The target was a bacterial ferredoxin.

Target sequence: MSYYQHHAFICCNQRAEGETCCNALGASELMAYAKDKVAAAKRNGPGQVRINKAGCLGRCDNGPVMVVYPEETWYTFLDKSDIDEIVEEHLIHGRIVERLKI

Starting minibinder sequence: KKELLAFLLMALEYMRHAIPVLENGSENVTYEQIFGEEPDEDDTEYEKYIKEMIKEVIEGLSSKEERLKALKSMKEEFAKLIELLENQ

Predicted starting complex, target first:
Amino acid sequence: MSYYQHHAFICCNQRAEGETCCNALGASELMAYAKDKVAAAKRNGPGQVRINKAGCLGRCDNGPVMVVYPEETWYTFLDKSDIDEIVEEHLIHGRIVERLKI
Amino acid sequence: KKELLAFLLMALEYMRHAIPVLENGSENVTYEQIFGEEPDEDDTEYEKYIKEMIKEVIEGLSSKEERLKALKSMKEEFAKLIELLENQ
């Protein structure tokens, strides 16, 4: 019972003073990269894959985080390579990326 | 009919995200903590309206317990409406 096959909420919190987990500028760029990758795969259509901006999700101690539905899988990520794996494995093919789970 | 079903399904998905953020957060979790400080450029008109409904619940109620009760109740009512539409 869901509209999107996979729906990701990516933490884009800005204003992380001296904290490594809330690098909002870097997370915002990685979110944009993730959206572009889904669009390049032509999976951003109605009912397919949705990537949404989120604020601080309360788990930013280990770096930027996202949550992916319907599995409710929480990931940390640091760079485009992490995003590439999450998009390709989980958002497109439904396989959970165990190494990034938190 | 199809537009209403799409709206209700999207609303459920956003409430499914919002409820855990409220449950796991402090007494004063804000709308911006759920959906960010700036609008998502890809939000459809339905998603904008859904986010505004959630914002009104959060800002219109004074306690975490009341906010959670209201969102959970809305989620349950929308799920009932979806079942009714699918069973026609």

All structures and binding effects described here were predicted by computation, and none was measured in a laboratory.

## Step 1: A6R

A6R left computed binding about the same. In the binder's first helix, Ala6 rested against target Tyr3, and arginine did likewise. The longer, charged side chain found no additional partner, and the starting design remained the template.

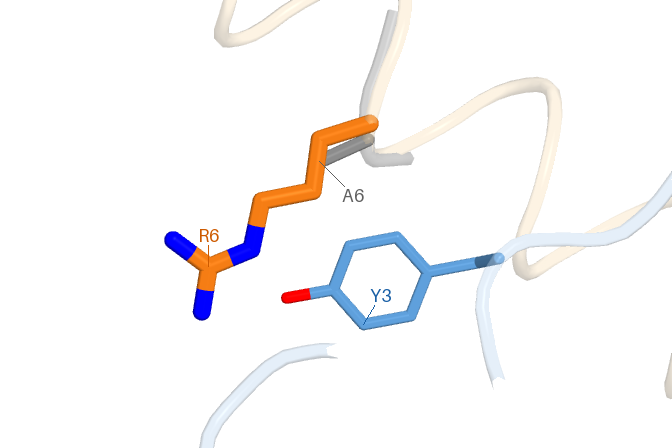
A6R beside target Tyr3, with the old side chain in gray, the new one in orange and the target in blue. Each close-up shows one of several predicted models, with close polar atoms joined by dashes; the text goes by what most predictions agree on, which may be fewer bonds.

## Step 2: L9K and E38N

With L9K and E38N, the design ranked higher and became the template. In helix 1, Leu9 had touched target Met1, Ser2 and Tyr3, whereas lysine kept only Tyr3. In the binder's loop after helix 2, Glu38 had only grazed target Lys53, and Asn38 hydrogen-bonded to it through its backbone. Nearby, binder Asp40 and Asp43 gained hydrogen bonds to target Asn52, although other polar contacts were lost. Neither mutation could be credited alone.

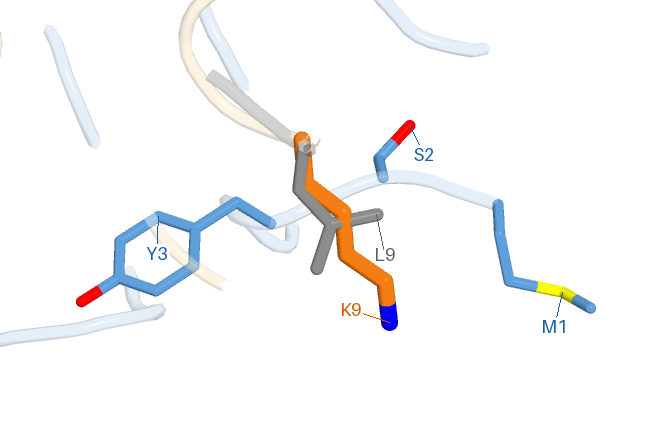
L9K with target Met1, Ser2 and Tyr3.

## Step 3: H17R

Predicted affinity was essentially unchanged by H17R, which was not kept. His17, in helix 1, lay against target Phe9. Arginine preserved that contact, reached target Leu57 and hydrogen-bonded to target Tyr69. The loss of a backbone hydrogen bond between binder Gln33 and target Gly55 may have offset these additions.

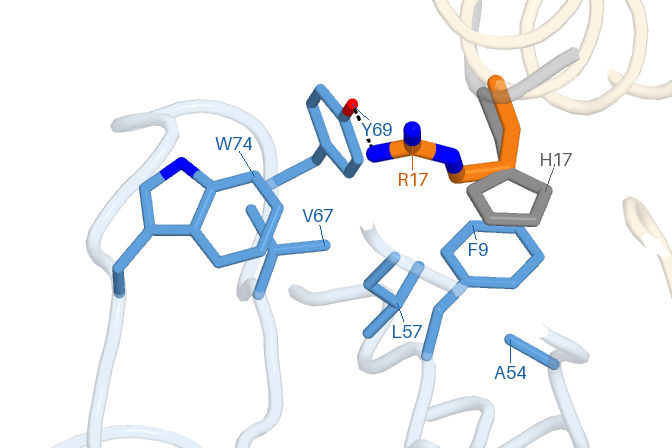
H17R among target Phe9, Ala54, Leu57, Val67, Tyr69 and Trp74.

## Step 4: P20V

Computed binding went up sharply with P20V, and the mutation joined the template. Pro20, in helix 1, had made no lasting target contact, but valine settled against target Tyr69 and Trp74. A turn away, binder Arg16 gained a salt bridge with target Glu72 and a hydrogen bond to the backbone of target Pro70. Valine's nonpolar branches probably suited the aromatic patch, and removing a proline, which cannot donate a backbone hydrogen bond, may also have steadied the helix.

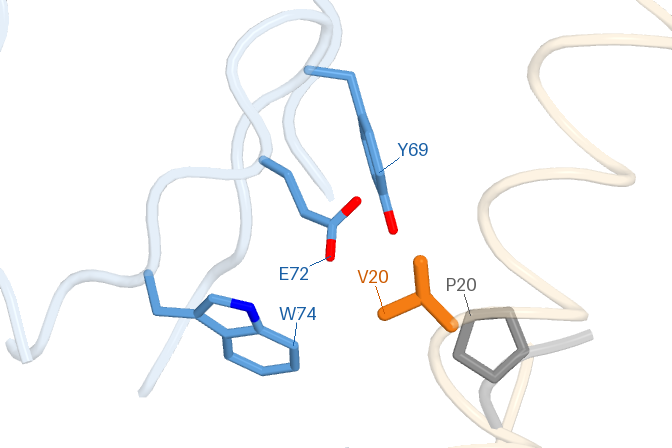
P20V with target Tyr69, Glu72 and Trp74.

## Step 5: Y14D and Q33M

The pair Y14D and Q33M ranked about level with the template and was set aside. Tyr14, in helix 1, had contacted target His7, Phe9 and Asn52, hydrogen-bonding to the last, while the shorter aspartate hardly reached the surface. In helix 2, Met33 kept glutamine's backbone bond to target Gly55 and added contact with target Cys56. Either a loss and a gain cancelled, or neither mattered much.

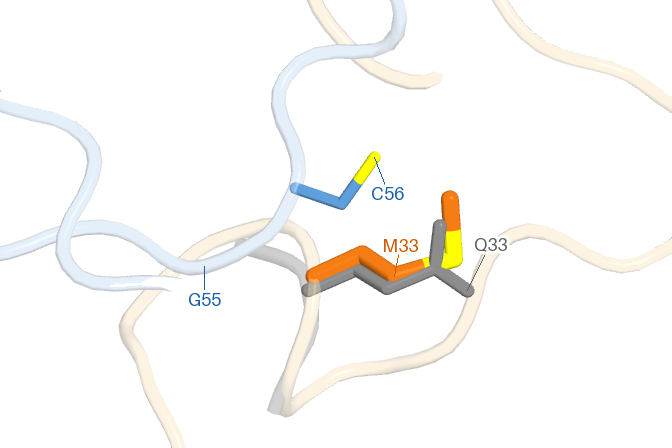
Q33M beside target Gly55 and Cys56.

## Step 6: E59D

E59D made no appreciable difference to predicted affinity. Neither acid made steady contact with the target from this site in helix 3, so shortening the side chain left the interface as it was. The template kept Glu59.

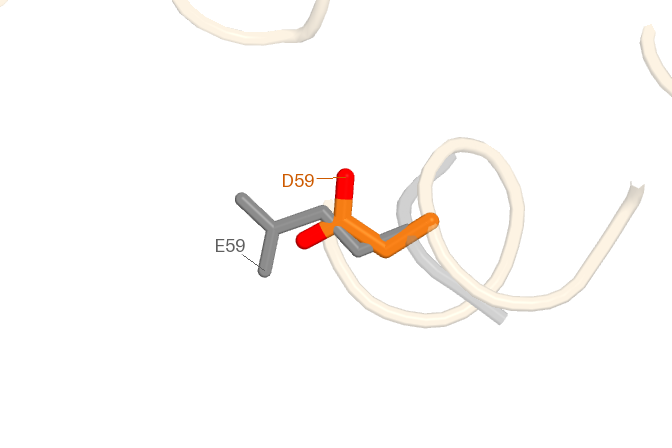
E59D, with no target residue near enough to be drawn.

## Step 7: M10K and R16H

Together, M10K and R16H ranked lower and were dropped. Both sat in helix 1, where Lys10 touched target Tyr3 as methionine had. His16 stayed against target Tyr69 but lost arginine's bonds to target Pro70 and Glu72. Histidine is shorter and mostly uncharged, which could explain the decline, though M10K may have contributed.

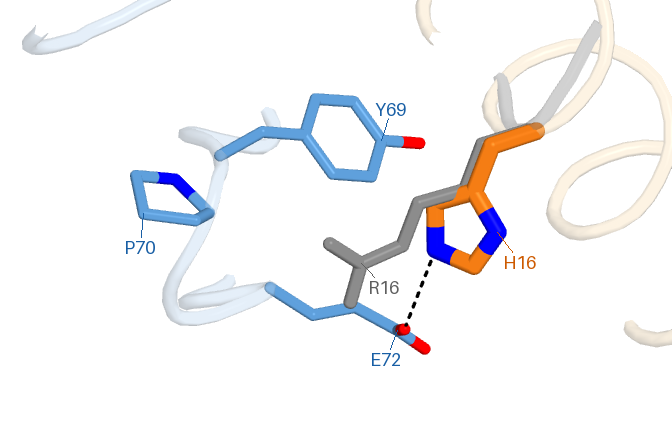
R16H with target Tyr69, Pro70 and Glu72.

## Step 8: E13P and R16Q

E13P with R16Q gave much lower predicted affinity, so the template stood. In helix 1, Glu13 had lain along target Ser2 to Tyr4, hydrogen-bonding to the backbone of target Tyr3 and Tyr4 and to target His7. Proline merely leaned on that histidine. Gln16 retained contact with target Tyr69 but lost the bonds to target Pro70 and Glu72. Missing polar anchors and a proline within the helix were both plausible causes.

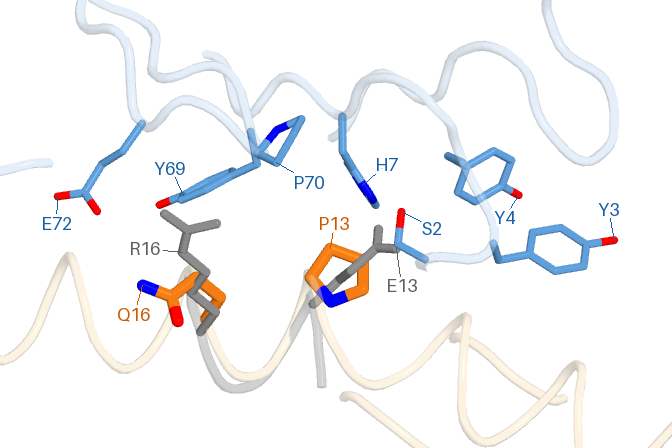
E13P and R16Q with target Ser2, Tyr3, Tyr4, His7, Tyr69, Pro70 and Glu72.

## Step 9: H17M and F35Y

The design carrying H17M and F35Y ranked far worse and was discarded. Binder Met17 still met target Phe9 but lost the contact and hydrogen bond that His17 now made with target Tyr69. In helix 2, Phe35 had also pressed against target Phe9, which the more polar tyrosine only brushed. Binder Arg16 lost its bonds to target Pro70 and Glu72 too, suggesting that the disturbance spread beyond the mutated sites.

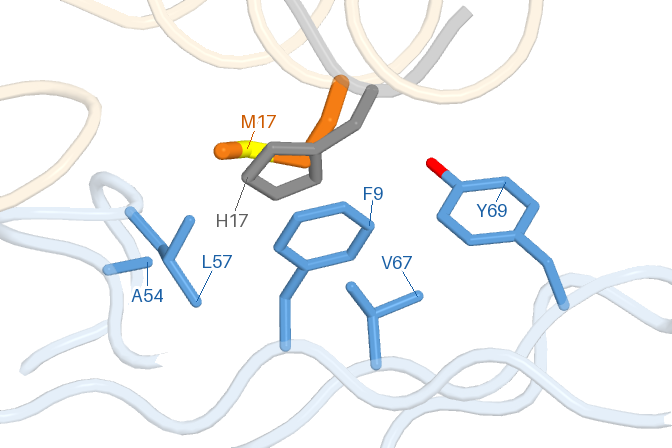
H17M among target Phe9, Ala54, Leu57, Val67 and Tyr69.

## Step 10: H17L and F35W

H17L and F35W sent computed binding steeply down, and neither was kept. Binder Leu17 touched target Phe9, Ala54 and Leu57, but could not replace histidine's hydrogen bond to target Tyr69. The bulkier Trp35 lost phenylalanine's close fit against target Phe9, and binder Arg16 again lost its polar bonds. Extra nonpolar contact apparently did not compensate, although the effects of positions 17 and 35 could not be separated.

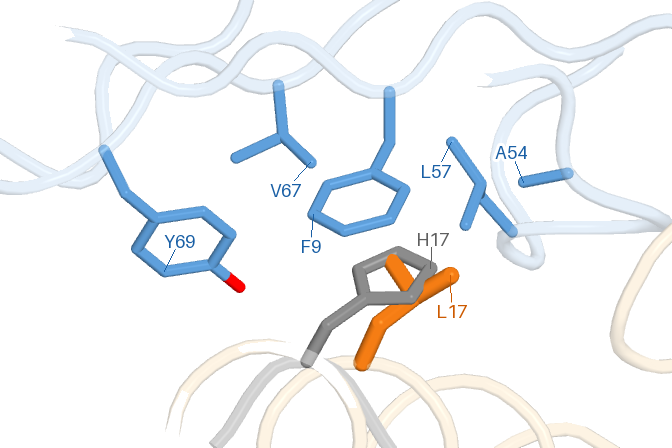
H17L among target Phe9, Ala54, Leu57, Val67 and Tyr69.

## Step 11: V20P and E52K

Predicted affinity was far lower with V20P and E52K, leaving the template unchanged. Restoring binder Pro20 removed the contact with target Trp74 and most of that with target Tyr69, while binder Arg16 and His17 lost their polar bonds. Position 52, in helix 3, had no steady target contact with either side chain. Because this mirrored step 4, the proline was the likely cause.

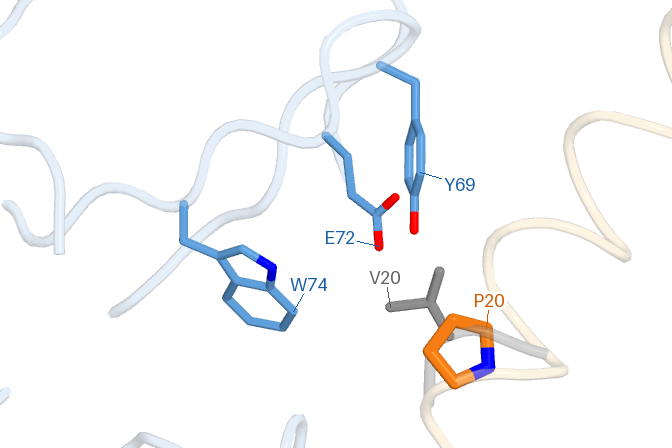
V20P with target Tyr69, Glu72 and Trp74.

## Step 12: N38E

The reversion N38E ranked about the same, and Asn38 stayed in the template. Glutamate gave up the loop's backbone hydrogen bond to target Lys53, and neighboring contacts with target Arg50 and Asn52 were reshuffled. Asn38 therefore seemed dispensable. That hinted at a role for L9K in step 2, but Val20 had been added since, so the comparison was indirect.

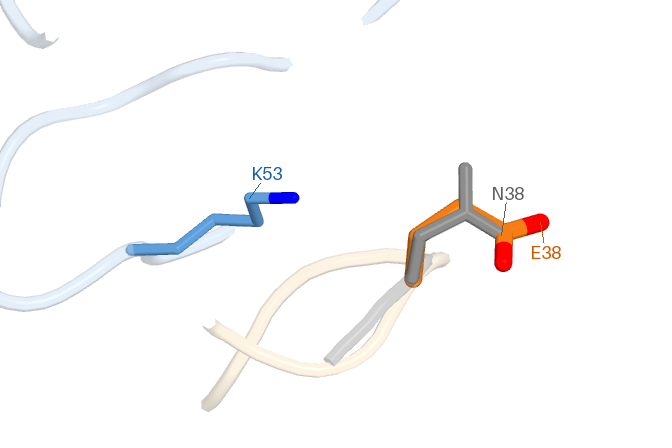
N38E beside target Lys53.

## Step 13: S73A

Computed binding held roughly steady after S73A, which was not carried forward. Neither serine nor alanine engaged the target from this position in helix 4, and the hydroxyl appeared to matter little.

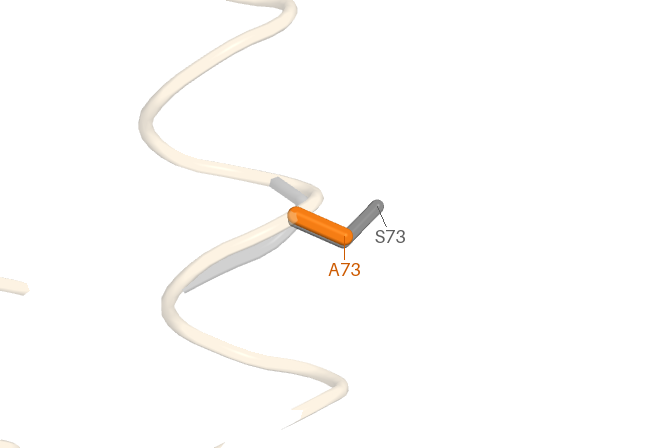
S73A, with no target residue close enough to be shown.

## Step 14: I34S and D43R

Combining I34S and D43R made the design rank much lower, and both were rejected. Position 34, in helix 2, only skimmed the target before and after. In the binder's loop, Asp43 had formed a salt bridge with target Arg50 and a hydrogen bond to target Asn52. Arginine made neither, and binder Asp40 and Asp42 lost their salt bridges to target Lys35. A positive charge probably suited this basic patch poorly, though losing isoleucine may also have loosened the binder's fold.

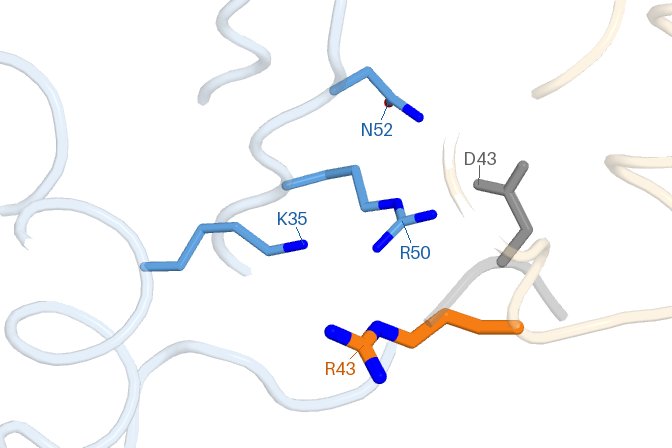
D43R with target Lys35, Arg50 and Asn52.

## Step 15: L12F and E13P

L12F and E13P lowered predicted affinity and were not adopted. In helix 1, Phe12 contacted target Met1 as leucine had. Pro13 lay against target Tyr4 and His7 but made none of glutamate's hydrogen bonds. As in step 8, this suggested that binder Glu13 mattered, although the proline again came with a second mutation.

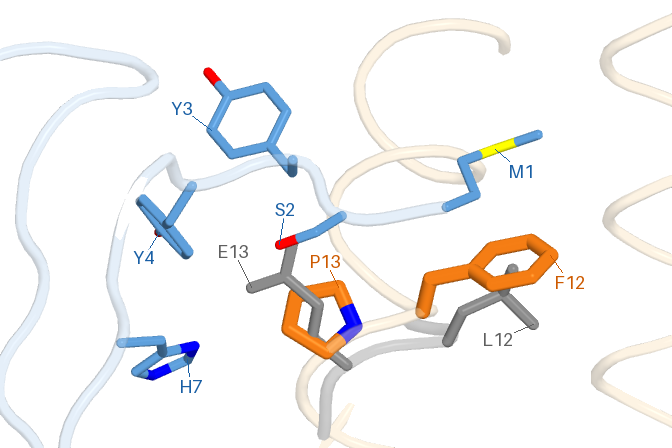
L12F and E13P with target Met1, Ser2, Tyr3, Tyr4 and His7.

## Step 16: K51R and E83W

With K51R and E83W, computed binding went down, and the template was retained. Lysine and arginine at position 51, in helix 3, both only grazed target Asn52. In helix 4, Trp83 lost glutamate's marginal contact with target Met1. Binder Asp43 also lost its hydrogen bond to target Asn52, but these small changes did not clearly explain the result.

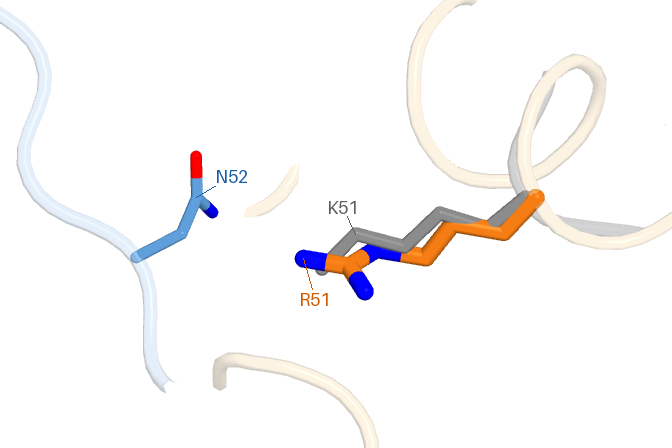
K51R beside target Asn52.

## Step 17: V21L and D43Y

V21L plus D43Y ranked worse than the template and was not kept. In helix 1, Leu21 made fuller contact with target Leu57 than valine had. In the loop, Tyr43 rested on target Asn52 but gave up aspartate's hydrogen bond to it and the salt bridge with target Arg50. Losing the acid may have outweighed the added nonpolar contact, consistent with step 14.

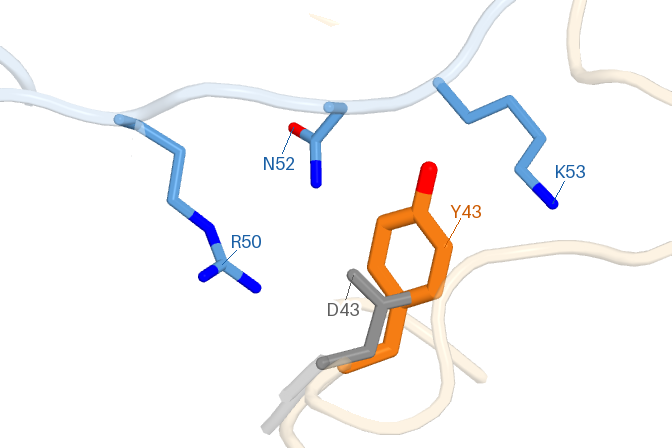
D43Y with target Arg50, Asn52 and Lys53.

## The final design

The best design was the template from step 4, carrying L9K, E38N and P20V. It ranked far better than the start, and its interface was predicted with confidence.

Final sequence: KKELLAFLKMALEYMRHAIVVLENGSENVTYEQIFGENPDEDDTEYEKYIKEMIKEVIEGLSSKEERLKALKSMKEEFAKLIELLENQ

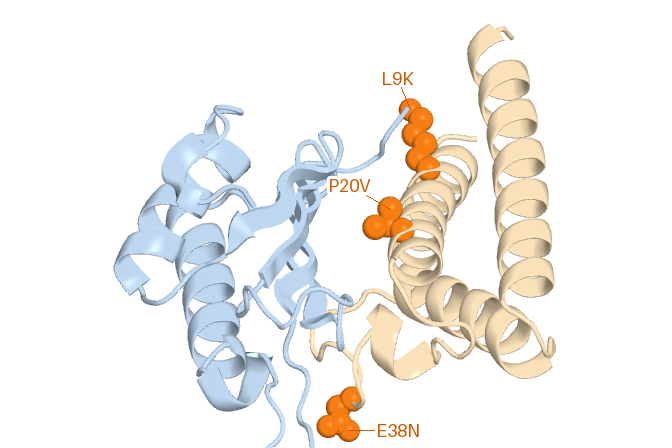
The whole final complex, with the target in pale blue, the binder in pale orange and the side chains that differ from the start as orange spheres.

## What the predictions favored

Helix 1 carried much of the modelled interface. The clearest preference was for valine over proline at binder position 20, placing a compact nonpolar side chain against target Tyr69 and Trp74. Paired mutations gave less direct support for a hydrogen-bonding acid at 13, facing the target's N-terminal backbone and His7, and for a long, positive side chain at 16, reaching target Pro70 and Glu72. Around target Phe9, the predictions favored binder His17 together with Phe35, although arginine was tolerated at 17 before Val20 was introduced.

The other main contact region was the binder's acidic loop, where Asp40, Asp42 and Asp43 met a largely basic patch of target Lys35, Arg50, Asn52 and Lys53. Binder positions 6, 38, 59 and 73 tolerated the single mutations tried, as did 14 and 33 when changed together.

The predictions disfavored designs with proline at 13 or 20, a shorter neutral residue at 16, a nonpolar residue at 17 combined with a larger aromatic at 35, or a positive or aromatic replacement for Asp43.